# Exploring a nanobody interface with aspartate 1-decarboxylase

The target, aspartate 1-decarboxylase from Bacteroidota: MKNYIHVLKSKIHRATVTQAELDYFGSITIDKNLMDATDIKPFEKVLITNMRNGARLETYALEGTPGTGEICMNGPSAHLVSPEDEILIMTFAMIPEEMASNHIPKVIFPADRNTRWDVYESQYH

The starting binder, a nanobody: EVQLVESGGGLVQPGGSLRLSCAASGFTLRDYIMAWFRQAPGKEREFVAESVLPGRTDYGASVVGRFTMSRDDSKNTVYLQMNSLRAEDTAVYYCAAVNILSLSPDFDYWGQGTLVTVSS

Here is the predicted structure of the unmutated complex.
């Protein structure tokens, strides 16, 4: 019997929140370039943690206009996250546990209000 | 056992410089985000600097341009070079670490702190 485990798939470390929109259904709008860099798909579930206050929430990703650096918290989640907050945005994949040592998560570090980023390559050694 | 040990704190005059060190043991810096925080008496802990990758360091607004964080992975040590020191830089300075793949916005490991006092 194989055991399946959840592993980190994508992590956007310290993205800057640019907008909060209470009057919309629950989601997070993310500049498409950031989504492409981390392989985050439209409607994919994301875990968000807030570096300012420690808040933790789950929501769904929506594509934002490429190149704008947009990170907009939509709906009730906007009560937990304010513009200019820095957040972690994470996704997970479910893989057979024997594949864990070969798994390479996609991790980026945004800069310049999310319009540029540095990439981390995980090493298993 | 993971340990972070800060050193290099002391008394310095305004406009002076000081270099802090943080020696890490129990893990390899390469896979960790390393940071400096400070806390003045009666105030909340303040972010000072974070090193996420070689060549990528981010600074708090109050110290940018005056402080430089660096890391030496071969010595498992991070540094904070503090220049143009001001009275408001007086605080206990803490080294902190978290695995780069952690889900937490918090740092898992903290040093005991080293006191920096800036006074005339």
């Amino acid at each position: 019997m194989k055991n399946y485990i959840h592993v980190l798939k994508s992590k956007i470390h310290r993205a800057t929140v640019t907008q909060a929109e209470l009057d919309y259904f629950g989601s997070i709008t993310i500049d498409k370039n950031l989504m492409d860099a981390t392989d985050i798909k439209p409607f994919e579930k994301v875990l968000i943690t807030n570096m300012r206050n420690g808040a933790r929430l789950e929501t769904y990703a929506l594509e934002g206009t490429p190149g704008t650096g947009e990170i907009c918290m939509n709906g009730p989640s906007a009560h937990l996250v304010s513009p200019e907050d820095e957040i972690l945005i994470m996704t997970f994949a479910m893989i057979p546990e024997e594949m864990a040592s070969n798994h390479i998560p996609k991790v980026i570090f945004p800069a310049d209000r999310n319009t540029r980023w540095d990439v981390y390559e995980s090493q298993y050694h | 056992e993971v340990q972070l040990v800060e050193s290099g704190g002391g008394l310095v005059q305004p406009g002076g410089s000081l270099r802090l060190s943080c020696a890490a043991s129990g893990f390899t810096l390469r896979d960790y985000i390393m940071a400096w925080f400070r806390q003045a008496p009666g105030k909340e802990r303040e972010f000072v600097a974070e090193s996420v990758l070689p060549g990528r360091t981010d600074y708090g607004a109050s110290v940018v341009g005056r402080f430089t964080m660096s890391r030496d992975d071969s010595k498992n040590t991070v540094y904070l070079q503090m220049n143009s020191l001001r009275a408001e830089d007086t605080a206990v300075y803490y080294c902190a670490a978290v695995n780069i793949l952690s889900l937490s916005p918090d740092f898992d490991y903290w040093g005991q702190g080293t006191l920096v006092t800036v006074s005339s």

The site lay mostly on target strands, which offered hydrophobic side chains (Leu8, Met90, Phe92, Phe109) and polar or charged ones (Lys11, His13, Arg14, Thr49, Glu86, Asp118). Target loops added Met51 and Tyr120. The nanobody approached with all three of its binding loops, CDR1 to CDR3.

All structures and outcomes here are model predictions, untested by experiment. Each design was compared with the template, the best design up to that point. Headings name binder residues, numbered sequentially rather than by an antibody scheme.

## Isoleucine in place of Val52, serine in place of Arg56, valine in place of Pro105

With these replacements, predicted binding suffered greatly. In the template, Val52 and Arg56 of CDR2 had rested against target Phe109, and Pro105 of CDR3 against target Thr49 and Met51. No reliable pose emerged, and no single replacement could be blamed.

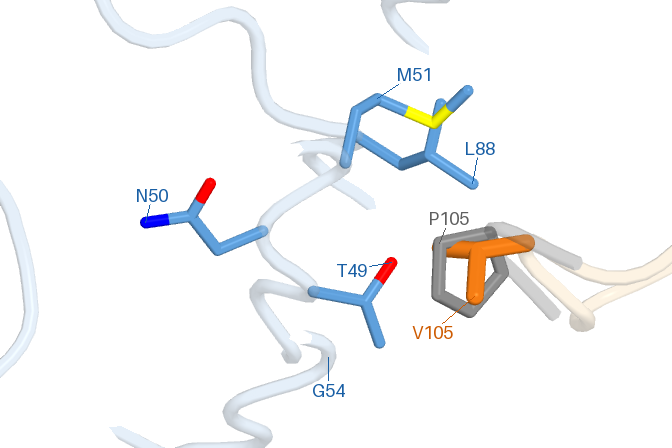
Valine in place of binder Pro105 near target Thr49 and Met51, with the old side chain gray, the new one orange and target residues blue. In every panel, a dashed line is a polar contact in that particular model; the text counts only contacts that most of the models share.

## Serine in place of Arg56

With Ser56 alone, the target was predicted to be engaged far worse, in an uncertain orientation. Arginine had formed a salt bridge with target Asp118, lain against Phe109 and hydrogen-bonded to the backbone of Phe109 and Pro110. Serine was probably too short to reach these partners.

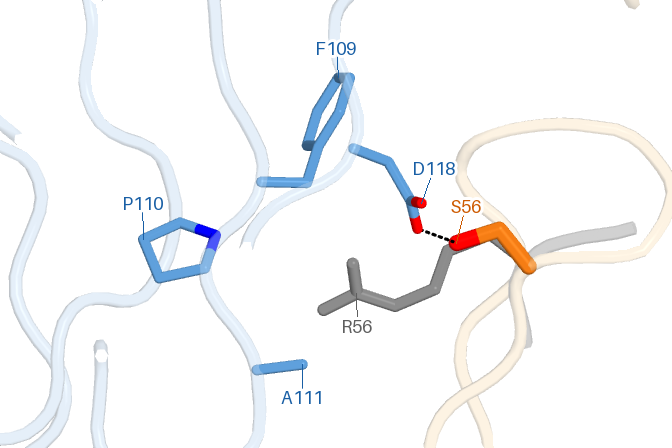
Serine in place of binder Arg56, with target Phe109, Pro110 and Asp118.

## Leucine in place of Ser102, threonine in place of Pro105

Carrying this CDR3 pair, the modelled complex appeared less stable, and its arrangement was unresolved. Ser102 had made a backbone hydrogen bond to target Lys11. Added bulk there, or the loss of proline's rigidity, may have disturbed the loop.

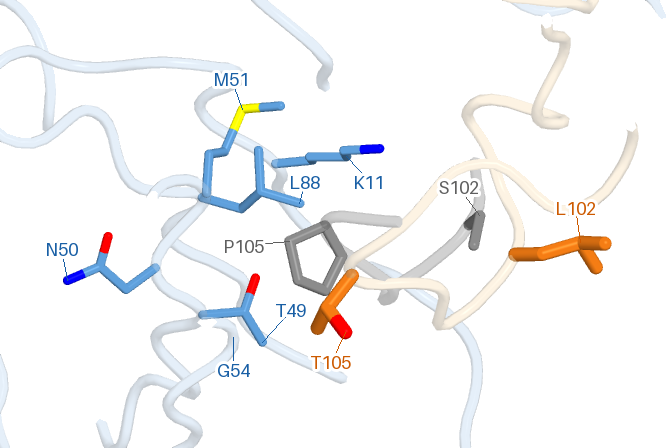
Leucine in place of binder Ser102 and threonine in place of Pro105, laid onto the template's pose near target Lys11, Thr49 and Met51.

## Arginine in place of Leu53

With Arg53 in CDR2, predicted binding was essentially unaffected. Leucine's contacts with target Phe109 and Tyr120 gave way to a salt bridge with Asp118, while binder Leu101 picked up Tyr120. Gains and losses apparently balanced, and the template stayed.

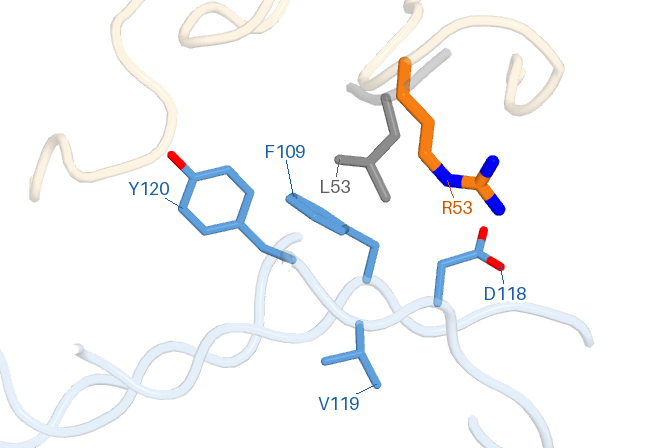
Arginine in place of binder Leu53, with target Phe109, Asp118 and Tyr120.

## Asparagine in place of Arg56, tryptophan in place of Ile100, asparagine in place of Leu103

This design was expected to engage the target much more poorly and gave no dependable pose. Besides removing Arg56, it enlarged the residue beside target Tyr120 and put a polar group where leucine had met target Met90 and Phe92. Any of these could have hurt.

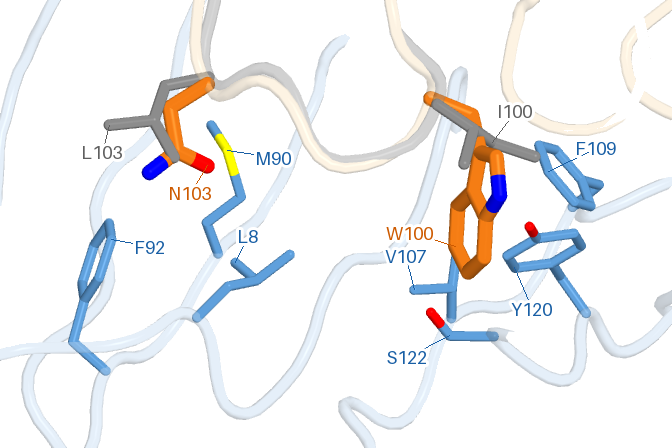
Tryptophan in place of binder Ile100 and asparagine in place of Leu103, overlaid on the template's pose near target Met90, Phe92 and Tyr120.

## Arginine in place of Ser102, asparagine in place of Ser104

The computed complex appeared far less stable with this pair, and its geometry was uncertain. Ser104 had only grazed target Leu88. Arginine brought bulk and positive charge near target Lys11, a plausible but unisolated cause.

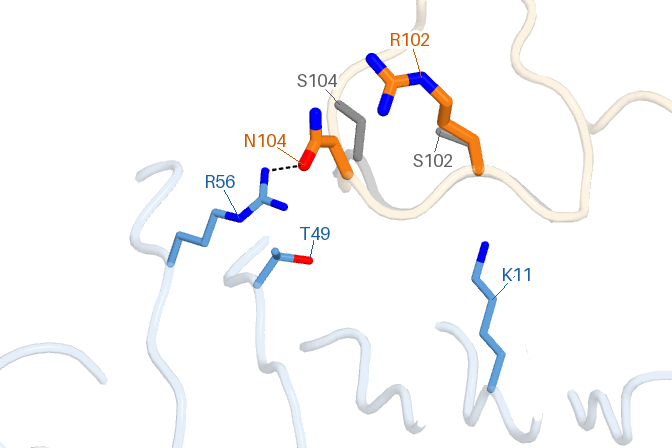
Arginine in place of binder Ser102 and asparagine in place of Ser104, with target Lys11 and Thr49.

## Valine in place of Ser102

With Val102 alone, predicted binding suffered, and no clear pose was found. Valine could in principle keep the backbone bond to target Lys11, so the side chain seemed to matter too. All the replacements tried here were bulkier than serine, suggesting limited room.

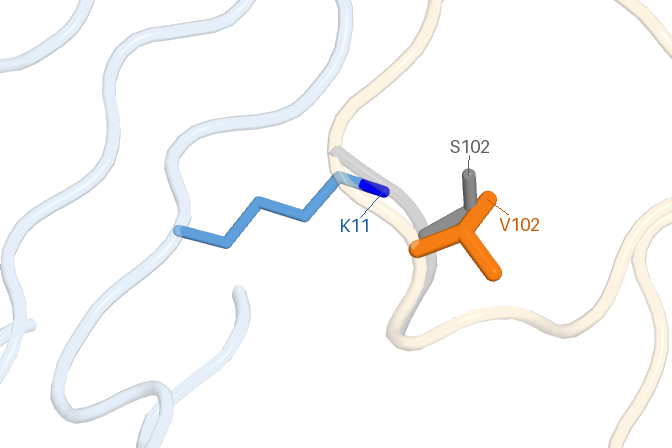
Valine in place of binder Ser102, beside target Lys11.

## Tyrosine in place of Arg56, threonine in place of Leu103

With these in place, modelled engagement was worse than the template's, with no trustworthy pose. Tyrosine may have fitted poorly by target Asp118, or threonine's hydroxyl may have been unwelcome against target Met90 and Phe92.

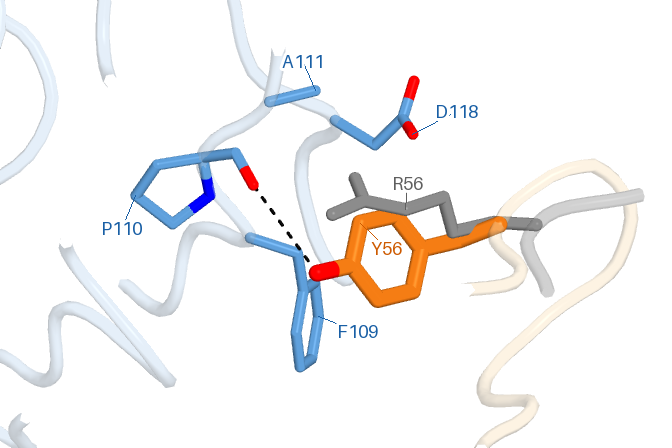
Tyrosine in place of binder Arg56, with target Phe109, Pro110 and Asp118.

## Proline in place of Thr28, histidine in place of Arg56, valine in place of Leu103

Carrying all three, the predicted complex appeared more stable, and this design became the template. His56 kept the contact with target Phe109 and hydrogen-bonded to Asp118, suggesting the salt bridge was dispensable. Val103 still met target Met90 and Phe92, while position 28 in CDR1 made no lasting contact before or after.

Elsewhere, binder Leu101 gained target Tyr120 as Leu53 lost it, and binder Glu50 stopped packing against target Arg14. These contacts did not reveal which replacement helped.

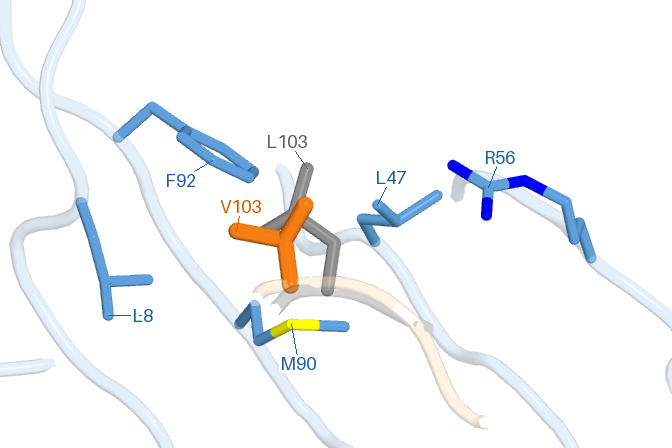
Valine in place of binder Leu103, with target Leu8, Met90 and Phe92.

## Phenylalanine in place of Asp58

With Phe58 in CDR2, predicted binding improved, and the replacement was kept. Aspartate had touched target Arg14 but sat near the likewise negative Glu86. Phenylalanine probably relieved that repulsion while giving Arg14 an aromatic face to lie on. Binder Glu50 also regained its packing against Arg14.

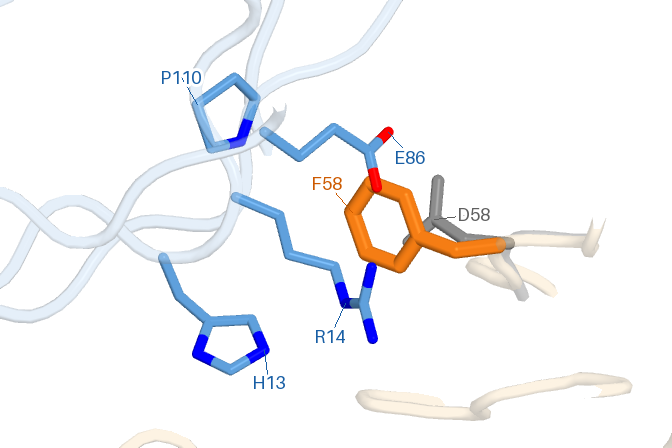
Phenylalanine in place of binder Asp58, with target Arg14 and Glu86.

## Valine in place of Asp31, leucine in place of Pro105

This pair was predicted to engage the target far worse. In CDR1, Val31 traded the hydrogen bond to target Tyr120 for contact with Tyr124, and binder Ile33 lost target His13. Leu105 touched target Gly54 and Leu88 as well as Thr49 and Met51, but the broader contact evidently did not compensate.

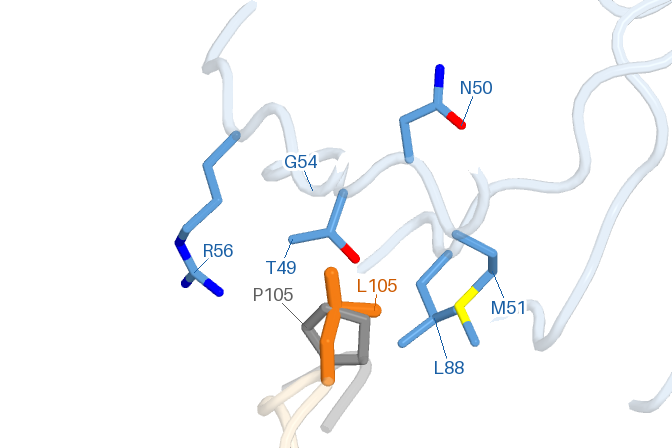
Leucine in place of binder Pro105, with target Thr49, Met51, Gly54 and Leu88.

## Glutamate in place of Ile100

Carrying Glu100, the modelled complex appeared much less stable and lacked a convincing pose. Isoleucine had nestled against target Phe109 and Tyr120 while its backbone bonded to Lys11. Burying a charge against those rings was probably costly.

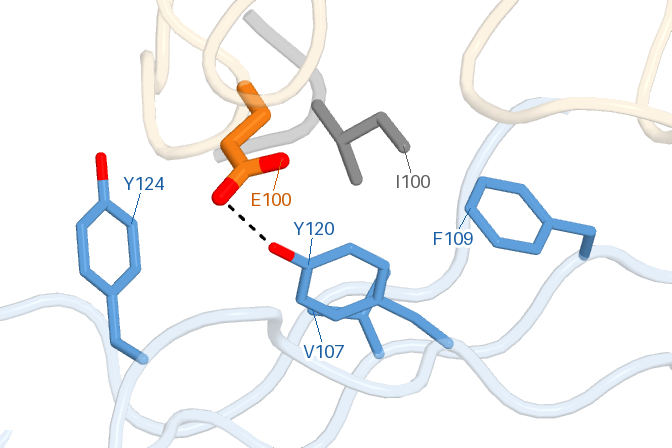
Glutamate in place of binder Ile100, with target Phe109 and Tyr120.

## Proline in place of Val52

With Pro52, computed binding improved, giving a new template. Both residues leaned on target Phe109, so the contacts did not explain the gain. Proline may have steadied CDR2 in a suitable shape.

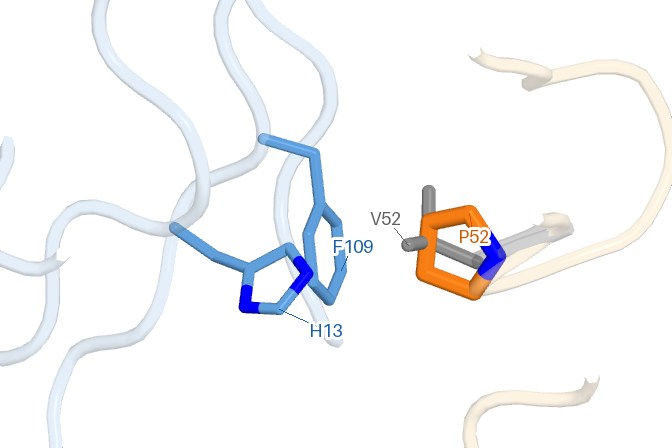
Proline in place of binder Val52, with target His13 and Phe109.

## Leucine in place of Arg30, glutamate in place of Pro52, leucine in place of Ile100

With these in place, predicted engagement was far worse and the pose doubtful. Arg30 had only brushed the target around Gln123. Charge beside target Phe109 at position 52, or altered branching at position 100, could have been responsible.

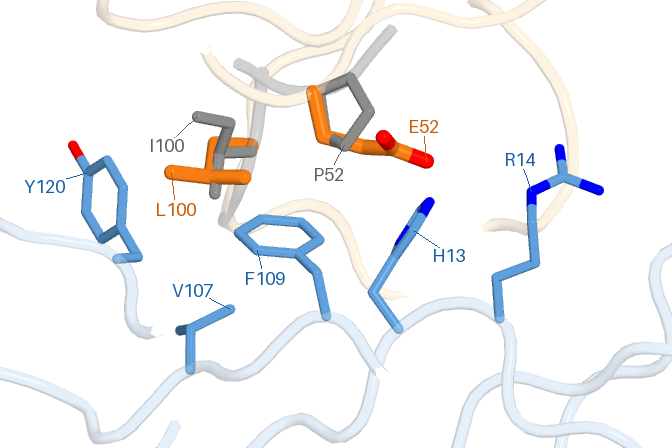
Glutamate in place of binder Pro52 and leucine in place of Ile100, with target His13, Phe109 and Tyr120.

## Isoleucine in place of Leu53, proline in place of Asn99

Carrying this pair, the computed complex appeared more stable, and both were carried forward. Ile53 met target Phe109 as leucine had, and neither residue at 99 held a contact. A better fit or a stiffer CDR3 was possible, but the effects could not be separated.

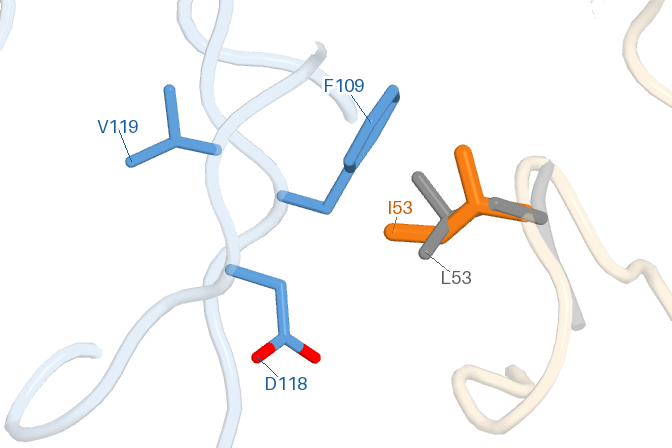
Isoleucine in place of binder Leu53, with target Phe109 and Asp118.

## Glutamate in place of Ile33

With Glu33, predicted binding suffered badly. A hydrogen bond to target His13 replaced isoleucine's packing there. Binder Leu101 gained target Leu8, but His56 lost a bond it had by then formed to the target's Pro110 backbone. The new bond perhaps could not repay burying a charge near binder Glu50.

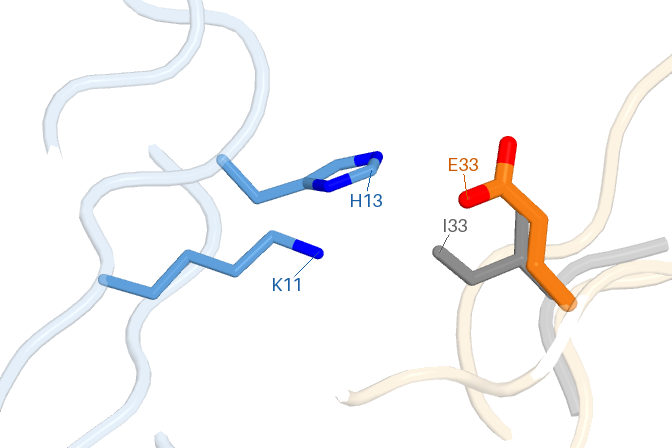
Glutamate in place of binder Ile33, with target Lys11 and His13.

## Asparagine in place of Asp31

With Asn31, the target was predicted to be engaged about as well as by the template, which was retained. The hydrogen bond to target Tyr120 survived, suggesting that it did not need a charge.

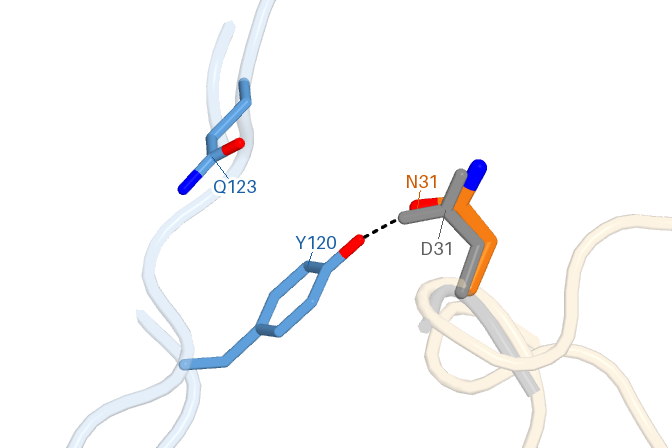
Asparagine in place of binder Asp31, with target Tyr120 and Gln123.

## What this target wants

The best design carried Pro28, Pro52, Ile53, His56, Phe58, Pro99 and Val103. It was predicted to bind far better than the starting nanobody, with a confidently modelled interface.

Its sequence: EVQLVESGGGLVQPGGSLRLSCAASGFPLRDYIMAWFRQAPGKEREFVAESPIPGHTFYGASVVGRFTMSRDDSKNTVYLQMNSLRAEDTAVYYCAAVPILSVSPDFDYWGQGTLVTVSS

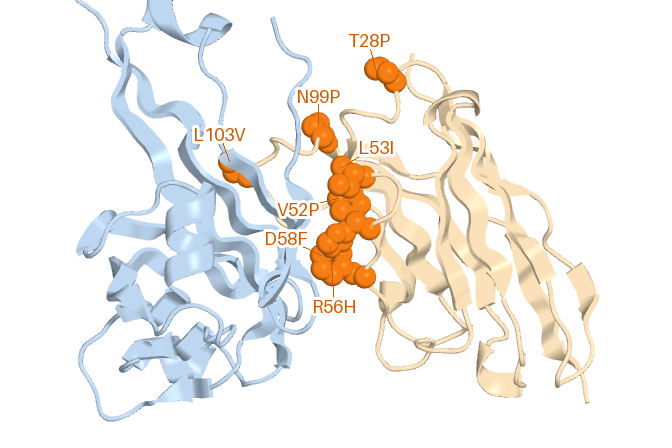
The final complex, with the target pale blue, the binder pale orange and side chains that differ from the start as orange spheres.

The predictions favor nonpolar binder residues around target Phe109: proline at 52 and isoleucine at 100, with a more tolerant position 53. Position 56 suits histidine or arginine, each able to reach target Asp118 and the nearby backbone. Around target His13 and Arg14, the favored set is binder Ile33, Phe47, Glu50 and Phe58, although 47 and 50 were never varied. Position 31 accepts aspartate or asparagine for hydrogen bonding to target Tyr120.

In CDR3, the models favor serine at 102 beside target Lys11 and an aliphatic residue at 103 against target Met90 and Phe92. Proline at 105 is the cautious choice, though it was never replaced alone.

They argue against glutamate at 33 or 100, serine at 56, extra bulk at 102 and negative charge at 58, near target Glu86.